# Fitting a minibinder to a bacterial HAD-superfamily hydrolase

How do you bind a surface where acidic and hydrophobic side chains share a helix, flanked by loops with exposed backbone? A binder has to cover the greasy parts while compensating polar groups for the water they lose. That is the problem at this site on a bacterial Cof-type hydrolase, from subfamily IIB of the haloacid dehalogenase (HAD) superfamily.

Target sequence: MKTLYVSDLDGTLLRTNQKTSDFTNKIINELVEEGLLFSYATARSYNTSHKVTEGMTADFPLIVYNGVFVRDNASGEMLLKNFFDEEIKEVVLELIEHDLSPIVYAYVDGVERFTFNIDEVNDVTLEFALTRENDSRYRPIKSLEELIAGEIFYLTLIDDESKLKPFYDKYKDKYHCFFQKDMYTGNQWLEIIPKNASKANAIKQLKDMLNCDRLVVFGDGVNDIDMFEIADEAYAVENAVDELKEIATGVIACNDEDGVAKWLYERVKGESIK

Starting binder, 72 residues in four helices: LSPRVKRWLALMRALFRAFDAGDDERVLELFKRRDGGDNDELAAQNLAYLKSFTPEQVDEYREERVDKIERR

In silico complex, binder last:
Amino acid sequence: MKTLYVSDLDGTLLRTNQKTSDFTNKIINELVEEGLLFSYATARSYNTSHKVTEGMTADFPLIVYNGVFVRDNASGEMLLKNFFDEEIKEVVLELIEHDLSPIVYAYVDGVERFTFNIDEVNDVTLEFALTRENDSRYRPIKSLEELIAGEIFYLTLIDDESKLKPFYDKYKDKYHCFFQKDMYTGNQWLEIIPKNASKANAIKQLKDMLNCDRLVVFGDGVNDIDMFEIADEAYAVENAVDELKEIATGVIACNDEDGVAKWLYERVKGESIK
Amino acid sequence: LSPRVKRWLALMRALFRAFDAGDDERVLELFKRRDGGDNDELAAQNLAYLKSFTPEQVDEYREERVDKIERR
């Protein structure tokens, strides 16, 4: 029997300082070296995932961009990819017509970019982009032609809930949408990804690729419910929202106490870590 | 720097000056300008978030929004 273990990053595998601890790295590295089949599933990109998991082994595949991509961790090879069809460009045009200028994630001339119109985005969106200015994906532009260039795979809007809600309601059945307030700042987000892109779907495919019989997952938020619903065992960290705890197999120690790593060690080794 | 970024940078510099001075009313006003509205609850949430920072966290937050950009 082969078990795949998948953890969310933010609020789950990461401590509140948005990094894995040396303890978590040590435990995961040891268990993976001994044959544990592990992955994490995150909204983060491949590159930013590496920054927050510095010191962790690359000997497992990754689920990034909320399941838009599955990547080989060591090489960066795309194992699974989900792009929008061309109709997404019409969605971008509609948003702009309503004074909603998005961040557009795409491959432009073979390079992964997050593109935004530097003159049109609101200040909270500009703040998001400028704080990531050193990221190789950073692509400020000023024209619509440049904004919709490339193979688009992810849209992000940050604006008032009242402005975004009508578009969430319009698109939630055509695409996979996240409509949530940011856990750190409280700003309302609307994220739009291809209909079949999800953590759950990416995990199912990864499970099949690895010939696993069972799935165990870890999470903290409402956006982990889909992943919990397909798992054989699902563990909520103590800091998780009540809604997730209600459907969990059990509750484990919080992220700041390295709950995932401690649980994994106990499961695999049959002994507690203090 | 584009004029758009210069205006944003001026907003952030004013915000940090007000924060350093303990001028909460001014910080709240500046957060509302950044947010593009009059949402008092959101501005208060962001002020409380900023106040929860250690000095090191404040320095990092400022670095990403002001100091890094000014070095251009």

All structures and outcomes here are computed, and none comes from an assay. Each variant is compared with the parent sequence, meaning the best design so far. Target residues are labelled as such, and all others belong to the binder.

## Helix 3 and the loop around target Y184

The Q45H/Y49Q mutant should bind the target more avidly than the parent sequence. Y49 rests against target Y184, whereas Q49 hydrogen-bonds to that residue's backbone. Position 45 stays peripheral, brushing target T185 and G186 and now Y184 too. The new hydrogen bond is a plausible cause, though neither mutation is tested alone. Both carry forward.

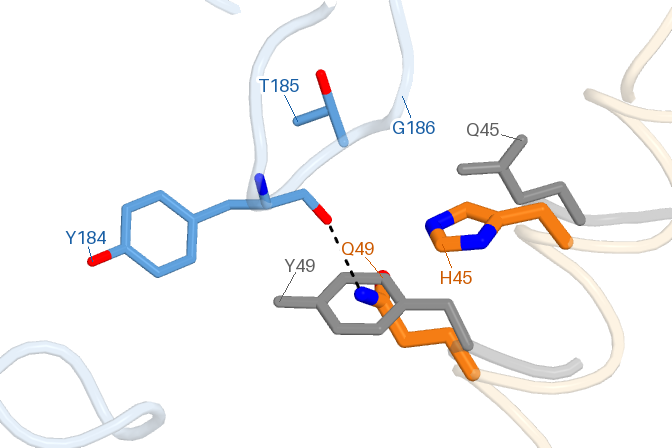
Q45H/Y49Q beside target Y184, T185 and G186, with old side chains gray, new ones orange and target residues blue. Here and below, any dashes link polar atoms that lie close in one sampled model; only those that persist from model to model count as bonds in the text.

## Helices 1 and 4 along the acidic helix

Put simply, R4Y/K68M is predicted to make this binder stick less tightly. In helix 1, R4 forms a salt bridge with target D123, hydrogen-bonds to the backbone of target V121 and N122, and leans on target L126. The variant docks differently, with Y4 against target E127 and L130. Position 68, previously at the rim in helix 4, now meets target I118 and P140 through K142. Losing arginine's polar anchoring may permit the shift.

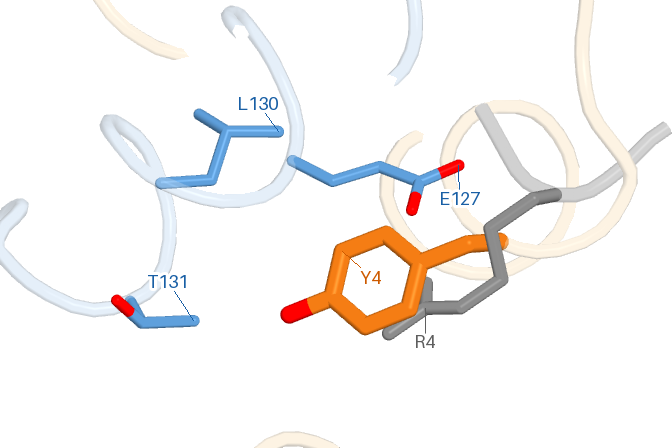
R4Y near target E127, L130 and T131, with the old binder overlaid on the new pose.

With R4K/K68S, the binder is expected to grip the target worse. K4 reaches target D119, L126 and the V121 backbone, but loses the bonds to target D123 and N122. S68 only grazes target E133. Positive charge alone may not replace arginine's branched hydrogen-bonding group, although serine could share the blame.

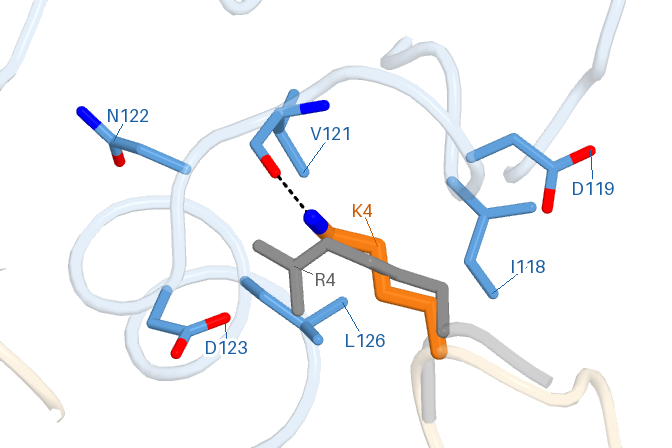
R4K among target D119, V121, N122, D123 and L126.

## Helix 4, with helices 2 and 3

Bearing E64Q/R65P, the binder is predicted to bind much less strongly. In the parent, both residues touch target T131, and R65 forms a salt bridge with target E127. The variant has no reliable placement. Proline removes the charge and probably disrupts helix 4, but its effect cannot be separated from that of E64Q.

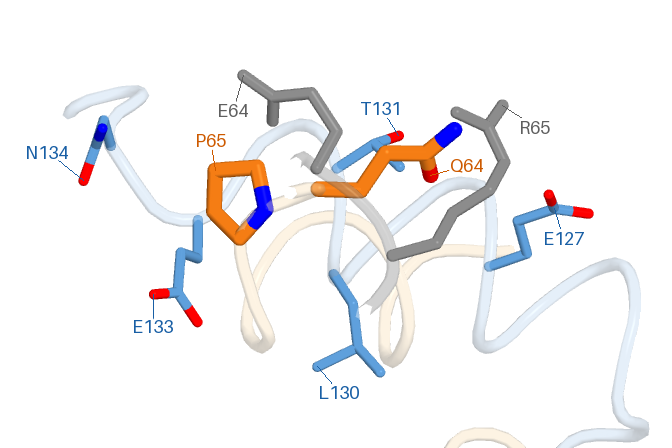
E64Q/R65P overlaid on the parent pose, near target E127, L130 and T131.

The D35Q/K68N mutant should bind far less avidly than the parent sequence. In helix 2, D35 skims target V124, D160 and N187, and Q35 keeps only the first of these. N68 loses lysine's light touch on the target. Such marginal contacts do not readily explain so large a drop.

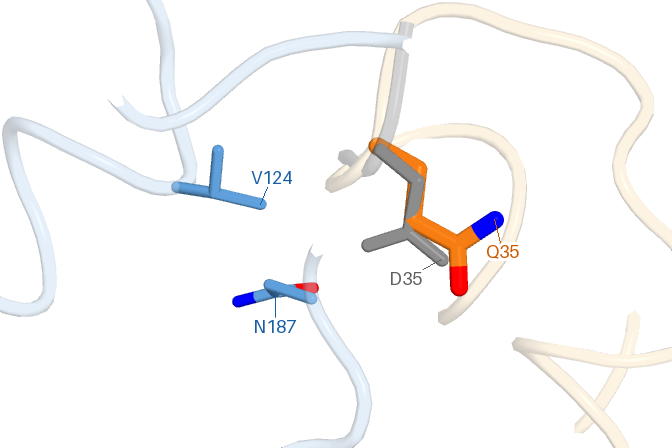
D35Q beside target V124 and N187.

N46L/K68R is predicted to make the binder stick much less tightly. N46 in helix 3 lightly touches target T185, while K68 skirts target L130, T131, E133 and N134. Leucine may suit the polar loop edge poorly, but without a dependable docked structure the cause stays uncertain.

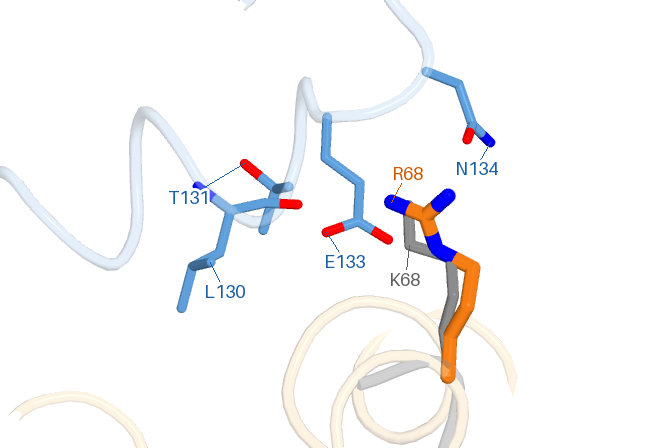
K68R overlaid on the parent pose, near target L130, T131, E133 and N134.

With Q49N/E64R, the modelled grip is far worse. Asparagine may be too short to preserve Q49's bond to the target Y184 backbone, and E64R reverses a charge beside target T131. Either could matter, and the variant's position is too uncertain to tell.

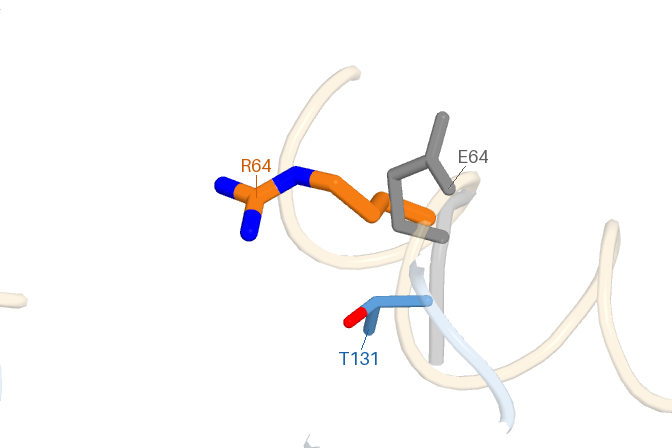
E64R overlaid on the parent pose, beside target T131.

Bearing R65L alone, the binder is expected to bind much less strongly. Leucine still lies against target E127, but loses the salt bridge and the contact with target T131. A new contact between V5 and target L130 does not compensate. This suggests that position 65 needs arginine's charge and reach.

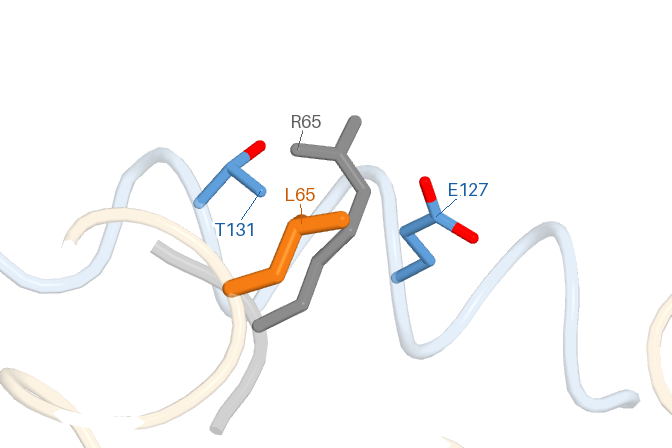
R65L beside target E127 and T131.

## The face formed by helices 1 to 3

The R4M/R34F mutant should bind far less avidly than the parent sequence. R4 pairs with target D123, and R34 in helix 2 pairs with target E127. Neither hydrophobic replacement can form a salt bridge, which may be why no convincing complex emerges.

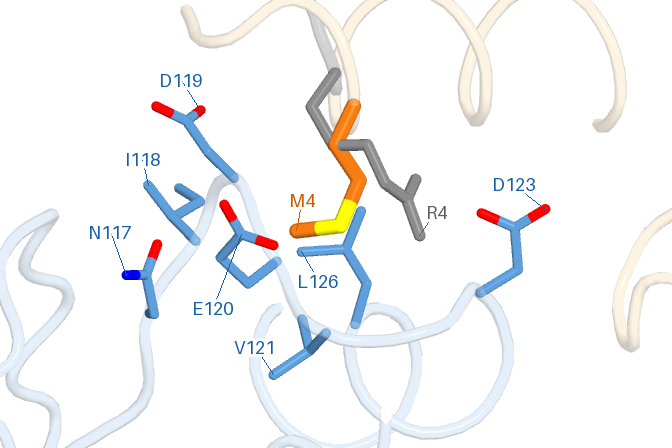
R4M overlaid on the parent pose, near target D119, V121, D123 and L126.

Put simply, L42H/E64T should make the binder stick much less tightly. In helix 3, H42 keeps leucine's contact with target G186 and adds packing and a hydrogen bond to target N187. T64 still meets target T131. The contacts do not explain the loss, though burying a polar histidine or placing threonine in a helix could be costly.

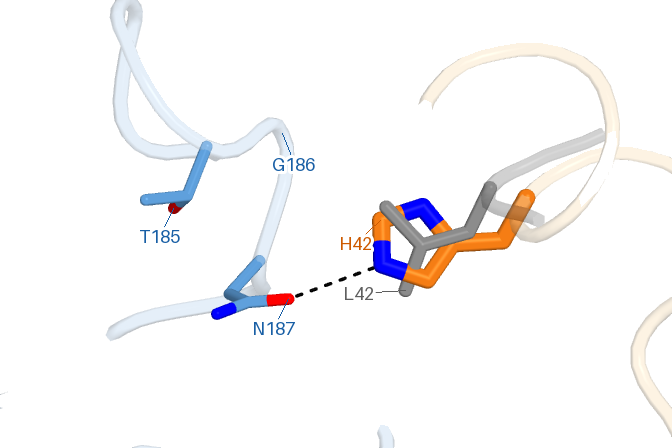
L42H beside target T185, G186 and N187.

With S2T/W8Y, the binder is predicted to grip the target better. Like tryptophan, Y8 in helix 1 nestles against target D123, L126, E127 and L130, and it adds a hydrogen bond to target E127. A ring tipped with a hydroxyl seems well matched to this greasy yet acidic patch. T2, near the N-terminus, brushes target K142 as well as D119 and may also contribute. Both mutations join the parent sequence, in which R34 now also contacts target V124.

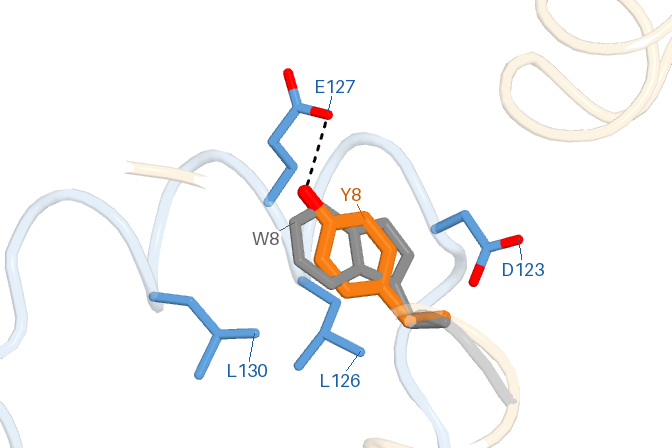
W8Y among target D123, L126, E127 and L130.

Bearing N39D, the binder is expected to bind less strongly. This loop position has no consistent contact with the target before or after, so contacts offer no explanation. Extra negative charge facing an acidic site is one possibility.

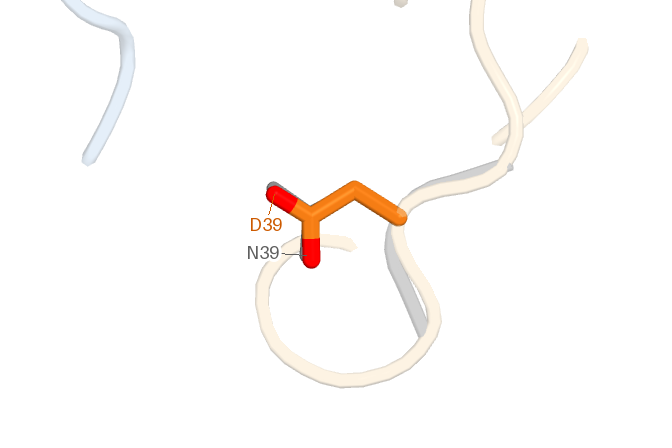
N39D, with no target residue close enough to be drawn.

The R4A/D35T mutant should bind far less avidly than the parent sequence. Alanine cannot reproduce R4's salt bridge to target D123 or its bond to the target V121 backbone. Threonine replaces a lightly contacting aspartate and may also strain helix 2. The variant cannot be placed with confidence, so both explanations are tentative.

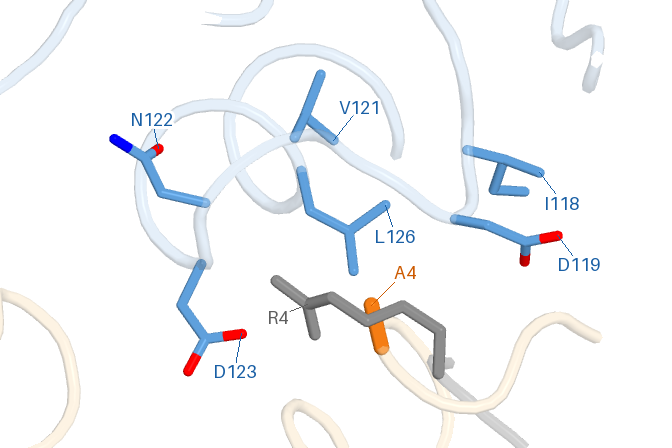
R4A overlaid on the parent pose, near target D119, V121, D123 and L126.

D35N is predicted to make the binder stick more tightly. N35 skims target V124, D160 and N187 just as aspartate does, while R34 loses its contact with target V124, so added contacts do not explain the gain. Removing a negative charge near target D160 may ease repulsion. Glutamine and threonine are also neutral, but they differ in shape and appear only alongside other mutations. D35N is kept.

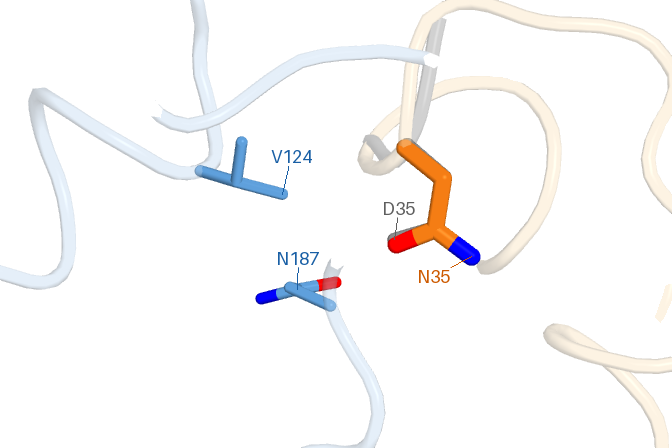
D35N beside target V124 and N187.

## The interface as a whole

The best design combines S2T/W8Y/D35N/Q45H/Y49Q. It is predicted to bind far better than the starting binder, with a confidently modelled interface.

Final sequence: LTPRVKRYLALMRALFRAFDAGDDERVLELFKRRNGGDNDELAAHNLAQLKSFTPEQVDEYREERVDKIERR

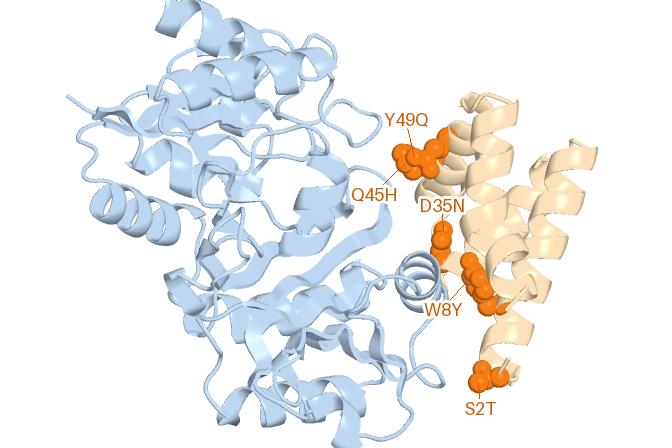
The final complex, with the target pale blue, the binder pale orange and side chains that differ from the start as orange spheres.

The predictions favor arginines facing the target's acids: R4 at target D123, R34 and R65 at target E127, and R72 at target E133. The evidence is cleanest for R65, while R72 is never varied. Hydrophobic contacts fill in around them, with V5 on target I118, L42 on target G186 and I69 on target L130.

They also favor an aromatic hydrogen-bond donor at position 8 and amides at 46 and 49 that reach the backbone of target T185 and Y184, though these preferences rest on paired mutations. At position 35, neutral asparagine is preferred to aspartate.

The changes to avoid, on these predictions, are replacing the anchoring arginines, putting proline in helix 4 and introducing aspartate at 39. Treat rim positions such as K68 cautiously too, since every variant that changes it fares worse, albeit always with a second mutation.